# Editing a minibinder against ribonuclease P protein

The target is the ribonuclease P protein component from unclassified Nitrospirota.

Target sequence: MARLSEDRSFFLKKSGDIERVKKTGRRLPTPLFNLMSCRSDMPHARVGVIVGKRLGGAVVRNRAKRLFRELARRVRGRLVPGRDLLIFPRHGALEAAPLVLQEAWLAALRQQALMRSSEEA

Starting binder: MEREFREEIDGGELIVVYNPDTKRYQVLFYTKEGMIYFDFDEEEFEKHSPSAEEFYMWFSSRDPEHAEPFADYAEPIYEAVRAFIREVAEQ

This is the structural model for those sequences.
């Protein structure tokens, strides 16, 4: 119950929000995924996972969504508020060891100043 | 079970993971400004990486967009990766 409610407010789903980040967001390409982010008026960060058909069939795309949504949930409380993020998984993310993917994810968030310091909490 | 190696190199972080089921190594190196990732098995490494220079040319050819800024890291990454592969082989 609480997790589903938190997911609704955390994950970007509206096409207008997604299109805004695509058009105006700051882009960071990485070997395992691409990240885009921009400011928002929301009191918390939101994250969308965008998987295209070039990544693979439905099973592959659903696995990629699940993987990155879980990565995003693990950092939800540490994300800078007022930011909308889009993640575009690449093929390598699906083969990466959990440690490798987690470190790449955290590094990308830090490179874009999307992580709060622990002292701000 | 996977084997993991982590080392700091000149302000960047090197992470190497070996998966004994697939026999593949995965290398991630990142700094504040970017990252590189690539994977291989021991046969590929031996064929393509007899030296740090050939190691750099190999991973840059696979992902030139991300690899070029990391040329100066290639030698210490190569030596660390080579040492880890030898350690895994001794297990």
């Amino acid at each position: 119950m609480a997790r589903l409610s938190e997911d609704r407010s955390f994950f970007l789903k509206k096409s207008g929000d997604i299109e805004r980040v695509k058009k105006t967001g700051r882009r960071l390409p990485t070997p395992l995924f691409n990240l885009m982010s921009c400011r928002s008026d929301m009191p918390h960060a939101r994250v969308g996972v965008i998987v295209g058909k070039r990544l693979g069939g439905a099973v592959v795309r659903n696995r990629a969504k699940r993987l990155f949504r879980e990565l995003a949930r693990r950092v939800r409380g540490r994300l800078v508020p007022g930011r909308d993020l889009l993640i575009f998984p690449r093929h390598g993310a699906l083969e990466a060891a959990p440690l490798v993917l987690q470190e790449a994810w955290l590094a990308a968030l830090r490179q874009q100043a999307l992580m709060r310091s622990s002292e701000e909490a | 079970m996977e084997r993991e190696f982590r080392e700091e190199i000149d302000g960047g972080e090197l992470i190497v993971v070996y998966n004994p089921d697939t026999k593949r190594y995965q290398v991630l190196f990142y700094t504040k400004e970017g990252m590189i990732y690539f994977d291989f098995d021991e046969e590929e490494f031996e064929k393509h990486s007899p030296s740090a220079e050939e190691f750099y040319m190999w991973f840059s050819s696979r992902d030139p967009e991300h690899a070029e800024p990391f040329a100066d890291y290639a030698e210490p990454i190569y030596e660390a990766v080579r040492a880890f592969i030898r350690e895994v082989a001794e297990q």

All structures, and all judgments of whether binding rises, falls or holds, are computed rather than measured.

## D63L

Does D63L make the starting design, our first incumbent, a better binder?

Result: No, predicted binding is no different. The binder's loop residue D63 only grazes target P31. Leucine rests against that nonpolar ring, but the added contact does not displace the incumbent.

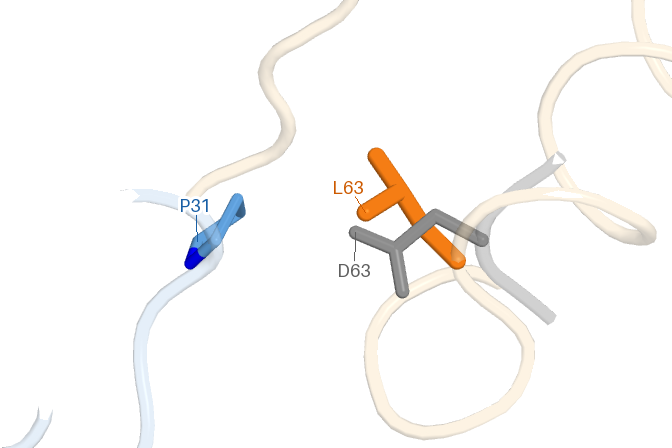
D63L beside target P31, with the old side chain gray, the new one orange and target residues blue. Only one of the repeated predictions is pictured each time, with dashes for its possible hydrogen bonds; the text follows the consensus of the predictions, so the two can differ.

## H66F

Does H66F render the binder less effective?

Result: No, it is predicted to be more effective and becomes the incumbent. In the binder's third helix, H66 lies against target P29, T30 and P31 and hydrogen-bonds to the P29 backbone. Phenylalanine gives up that bond but keeps all three neighbors. This proline-rich patch probably suits a nonpolar ring better than a polar one.

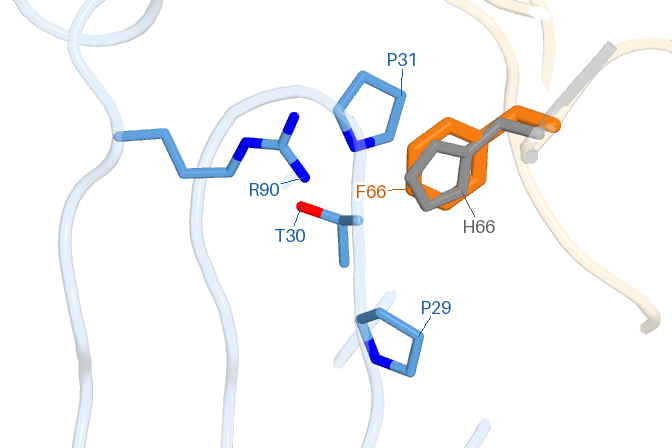
H66F with target P29, T30, P31 and R90.

## I15H, L28F and F66L

Is binding increased, decreased or unchanged by I15H, L28F and F66L?

Result: Sharply decreased, by prediction, with no reliable docking. The incumbent's strand residues I15 and L28 together cover L99, V100, E103 and A104 on a target helix. Added polarity at 15, crowding at 28 or the loss of the ring at 66 could each be responsible.

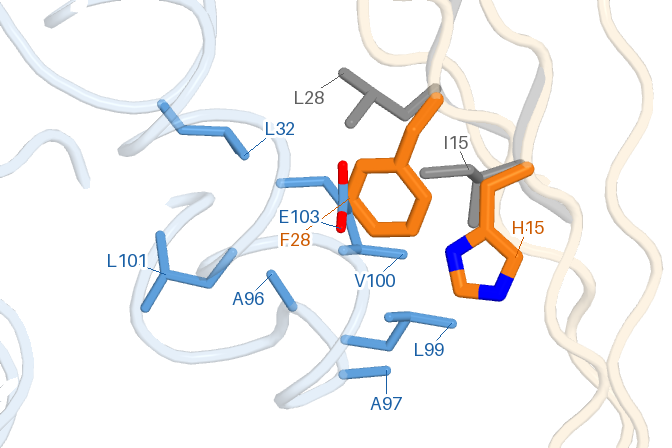
L28F and I15H, overlaid on the incumbent's pose, near target L99, V100 and E103.

## I15L, Y37Q and D63A

True or false: I15L, Y37Q and D63A make the binder weaker.

Result: True, it is predicted to be much weaker, and its placement becomes uncertain. Y37, on the binder's fourth strand, normally fits against target P31, L32 and V100. Replacing its ring with a polar amide is a plausible cause, though the milder edits at 15 and 63 cannot be excluded.

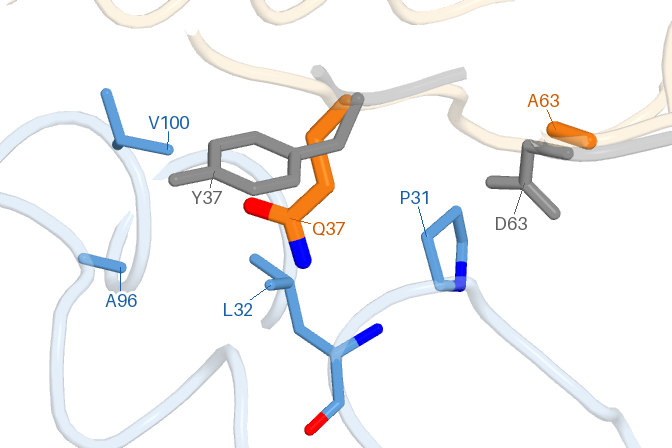
Y37Q and D63A, overlaid on the incumbent's pose, near target P31, L32 and V100.

## E33F, Y37K and E65V

If we swap in E33F, Y37K and E65V, does the binder hold on differently?

Result: Yes, it is predicted to lose much of its hold, with no dependable binding position. The binder's E33 only brushes target Q111, and its E65 skims target P29 and R90. Suspicion therefore falls on lysine 37, which would bring a charge to a nonpolar patch.

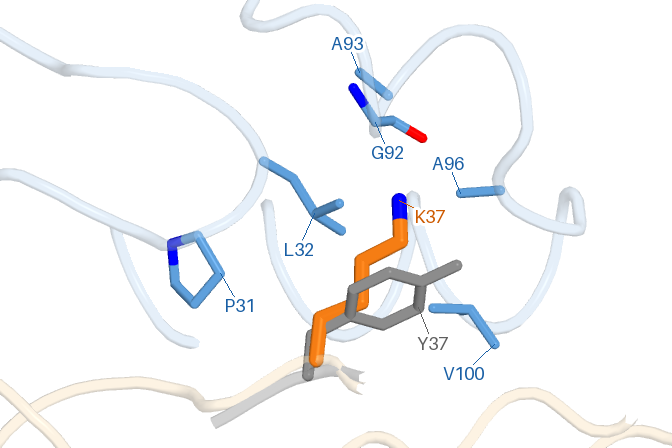
Y37K, overlaid on the incumbent's pose, near target P31, L32 and V100.

## E4I, I15L and F70M

Do E4I, I15L and F70M improve, impair or maintain binding?

Result: They likely improve it, and this mutant becomes the incumbent. On the binder's first strand, isoleucine replaces a charged neighbor of target L99, plausibly a better match. L15 keeps target L99 and E103 and adds V100. Binder position 70 makes no lasting target contact either way. The gain belongs to the set, and comes despite lost contacts with target A97, A108 and Q111.

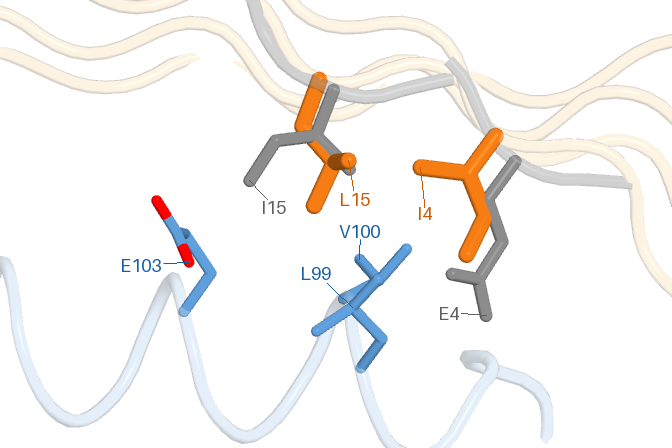
I15L and E4I with target L99, V100 and E103.

## Y30H

Does Y30H make this a better binder?

Result: No, predicted binding is about equal, so Y30 stays. On the binder's third strand, histidine reproduces tyrosine's hydrogen bond to target E103 and its packing against E103 and A107. Either hydrogen-bonding ring apparently serves.

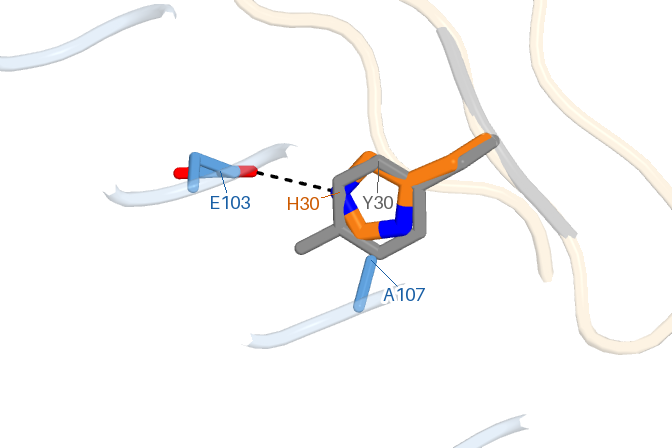
Y30H with target E103 and A107.

## L28W, Y30F and M35L

Do L28W, Y30F and M35L render the binder less effective?

Result: Yes, far less effective by prediction, with no trustworthy pose. Tryptophan may overfill leucine's place against target V100, E103 and A104. Phenylalanine lacks the hydroxyl that bonds to target E103, and branched leucine may fit target P31 and A104 less well than flexible methionine. These effects cannot be separated.

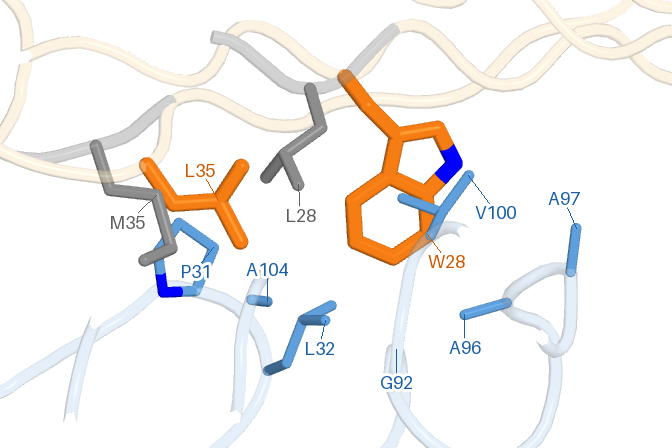
L28W and M35L near target P31, V100 and A104.

## T31S, Y37W and S51G

Is binding increased, decreased or unchanged by T31S, Y37W and S51G?

Result: Essentially unchanged in the prediction, and the incumbent stands. The binder's W37 keeps target P31 and L32, trading V100 for G92, E95 and A96, so a larger aromatic ring seems to fit. In the binder's loops, S31 gains only a glancing contact with target Q111, and position 51 stays unengaged.

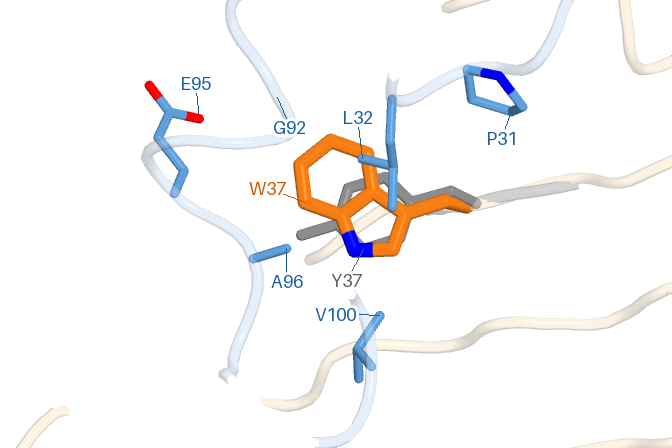
Y37W with target P31, L32, G92, E95, A96 and V100.

## D39N

True or false: D39N makes the binder weaker.

Result: False; predicted binding barely shifts, and D39 stays. This fourth-strand aspartate has no lasting target contact. Neutral asparagine just reaches target E95, probably too lightly to matter.

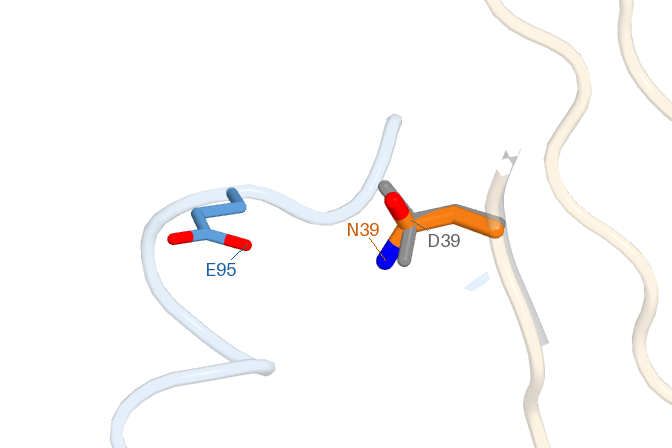
D39N beside target E95.

## V17I, K32A and Y37R

If we swap in V17I, K32A and Y37R, does the binder hold on differently?

Result: Yes, its predicted hold is far weaker and its docking uncertain. Isoleucine adds bulk where binder V17 meets target V100. Binder K32 bonds to target Q111 through its backbone, which alanine retains. Arginine 37 is the likeliest cause, replacing a ring with a charge beside nonpolar residues, but it is not tested alone.

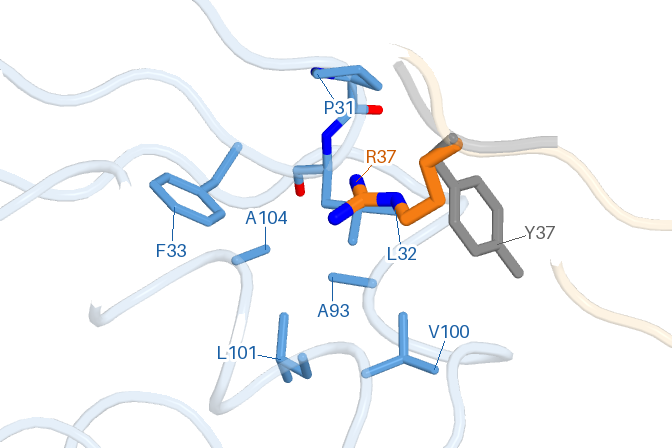
Y37R, overlaid on the incumbent's pose, near target P31, L32 and V100.

## L15I

Does L15I improve, impair or maintain binding?

Result: It likely maintains it, and L15 stays. Isoleucine loses target V100 but keeps L99 and E103, while binder V17 regains target A97 and binder G34 regains its backbone bond to target Q111. This suggests that the earlier gain does not depend on leucine at 15.

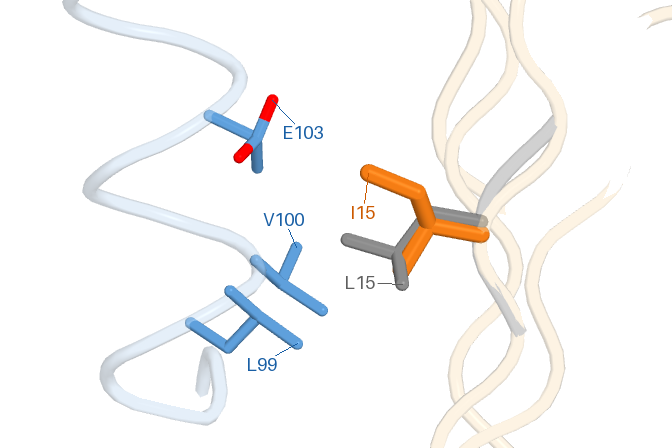
L15I with target L99, V100 and E103.

## Y30H, Y37W and D39N

Do Y30H, Y37W and D39N make this a better binder?

Result: No, it is predicted to bind about as well, leaving the incumbent in place. The binder's H30 keeps the bond to target E103, its W37 again trades target V100 for G92, E95 and A96, and its N39 grazes target E95. Edits tolerated separately bring no benefit together.

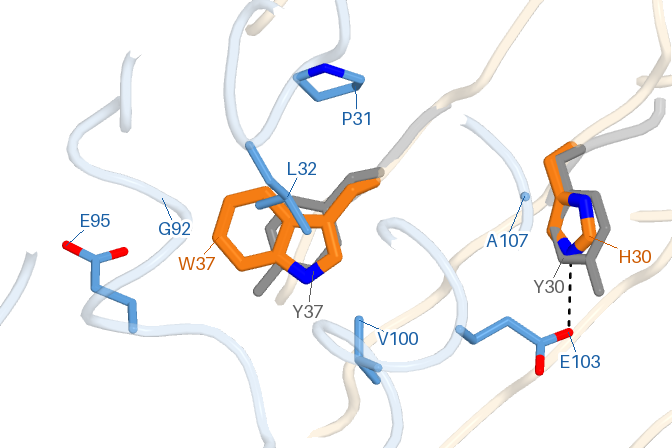
Y37W and Y30H with target P31, L32, E95, E103 and A107.

## L15I, Y30E and F66H

Do L15I, Y30E and F66H render the binder less effective?

Result: Yes, it is predicted to be much less effective. The binder's E30 forms a salt bridge with target R110 but loses the bond to E103, whose charge may repel it. Binder H66 recovers its bond to the target P29 backbone but no longer packs against that residue, and I15 retains only target E103. Since L15I alone is neutral, the other edits are the stronger suspects.

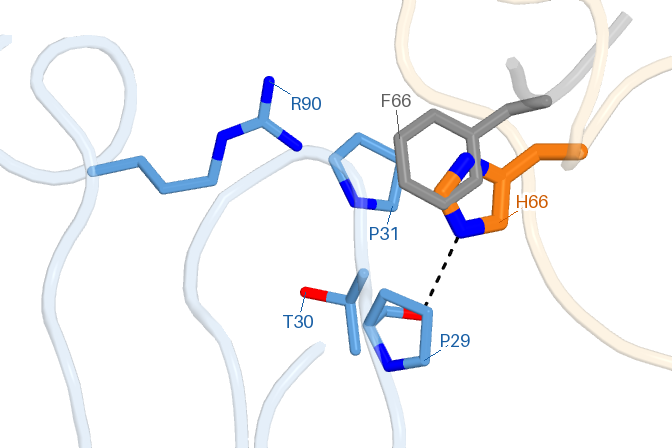
F66H with target P29, T30, P31 and R90.

## R62L

Is binding increased, decreased or unchanged by R62L?

Result: Unchanged, by prediction, so R62 stays. Neither side chain on the binder's second helix keeps contact with the target, so the added nonpolar surface appears to find no partner.

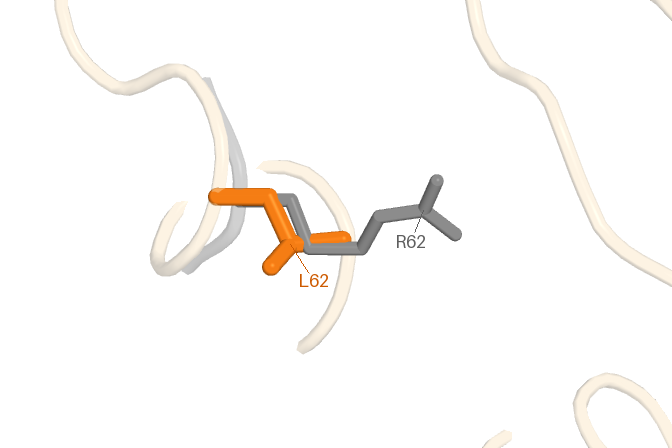
R62L, with no target residue close enough to draw.

## E13Q

True or false: E13Q makes the binder weaker.

Result: False; predicted binding is much the same, and E13 stays. This edit removes a charge from the binder's second strand, where neither residue steadily engages the target.

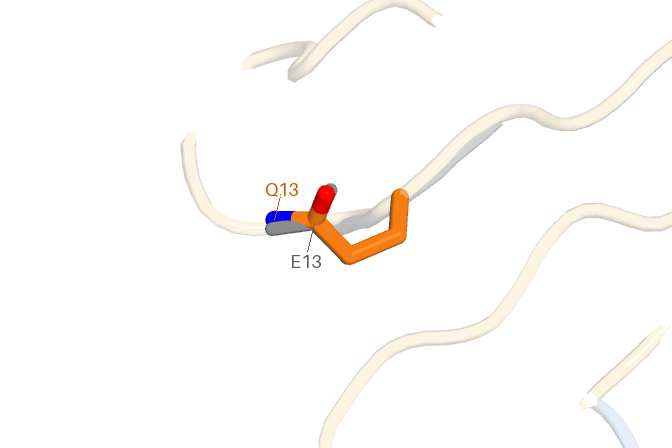
E13Q, with no target residue nearby.

## E42A

If we swap in E42A, does the binder hold on differently?

Result: Not really; its predicted hold is as before, and E42 stays. Shortening this side chain on the binder's first helix neither removes nor creates a stable target contact.

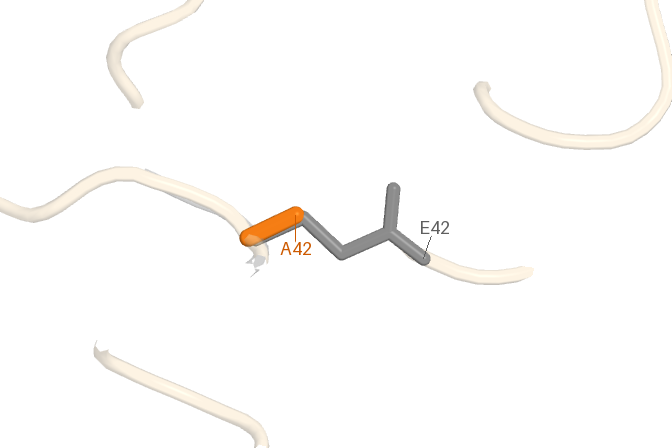
E42A, with no target residue in drawing range.

## R6H, L28V and Y30F

Do R6H, L28V and Y30F improve, impair or maintain binding?

Result: They likely impair it severely, leaving no convincing docked arrangement. All three binder positions normally meet target E103. Shorter, mostly neutral histidine is unlikely to replace arginine's salt bridge, phenylalanine cannot supply tyrosine's hydrogen bond, and valine may leave a gap. No single edit can be blamed.

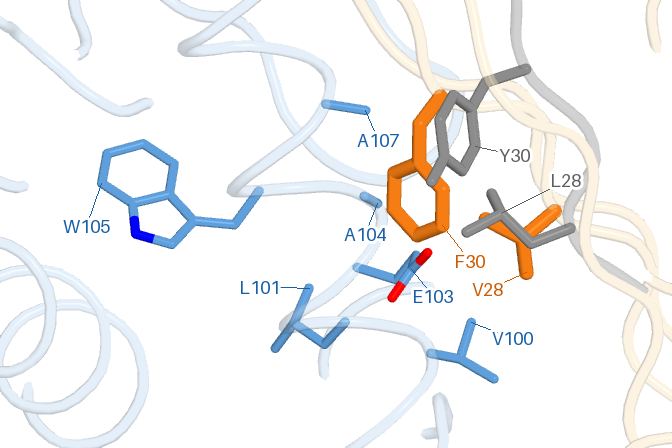
Y30F and L28V, overlaid on the incumbent's pose, near target V100, E103, A104 and A107.

## What this target wants from a binder

The best design carries E4I, I15L, H66F and F70M. It is predicted to bind better than the start, with a confidently modelled interface.

Final binder: MERIFREEIDGGELLVVYNPDTKRYQVLFYTKEGMIYFDFDEEEFEKHSPSAEEFYMWFSSRDPEFAEPMADYAEPIYEAVRAFIREVAEQ

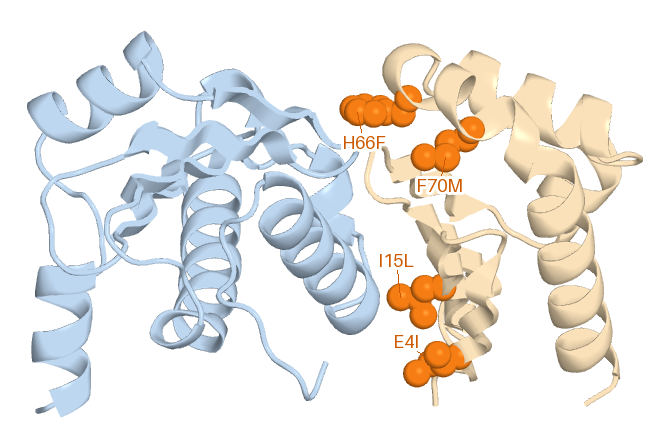
The final complex, with the target pale blue, the binder pale orange and side chains that differ from the start as orange spheres.

The predictions favor aliphatic side chains at binder positions 4, 15, 17 and 28, covering the target helix around L99, V100 and A104. Leucine or isoleucine serves at 15. Around target P31 they favor nonpolar packing: phenylalanine at binder 66, the only edit to help on its own, tyrosine or tryptophan at 37, and the original methionine at 35.

The best models also keep polar anchors. Binder R6 pairs with target E103, as does a hydrogen-bonding tyrosine or histidine at 30. Binder Q26 bonds to the backbone of target E95 and A97, and the backbone of binder K32 bonds to target Q111.

The predictions argue against glutamine, lysine or arginine at binder 37, resizing L28, and phenylalanine or glutamate at 30, although each appears only alongside other edits. Single edits at the fringe of the interface or away from it bring no predicted gain.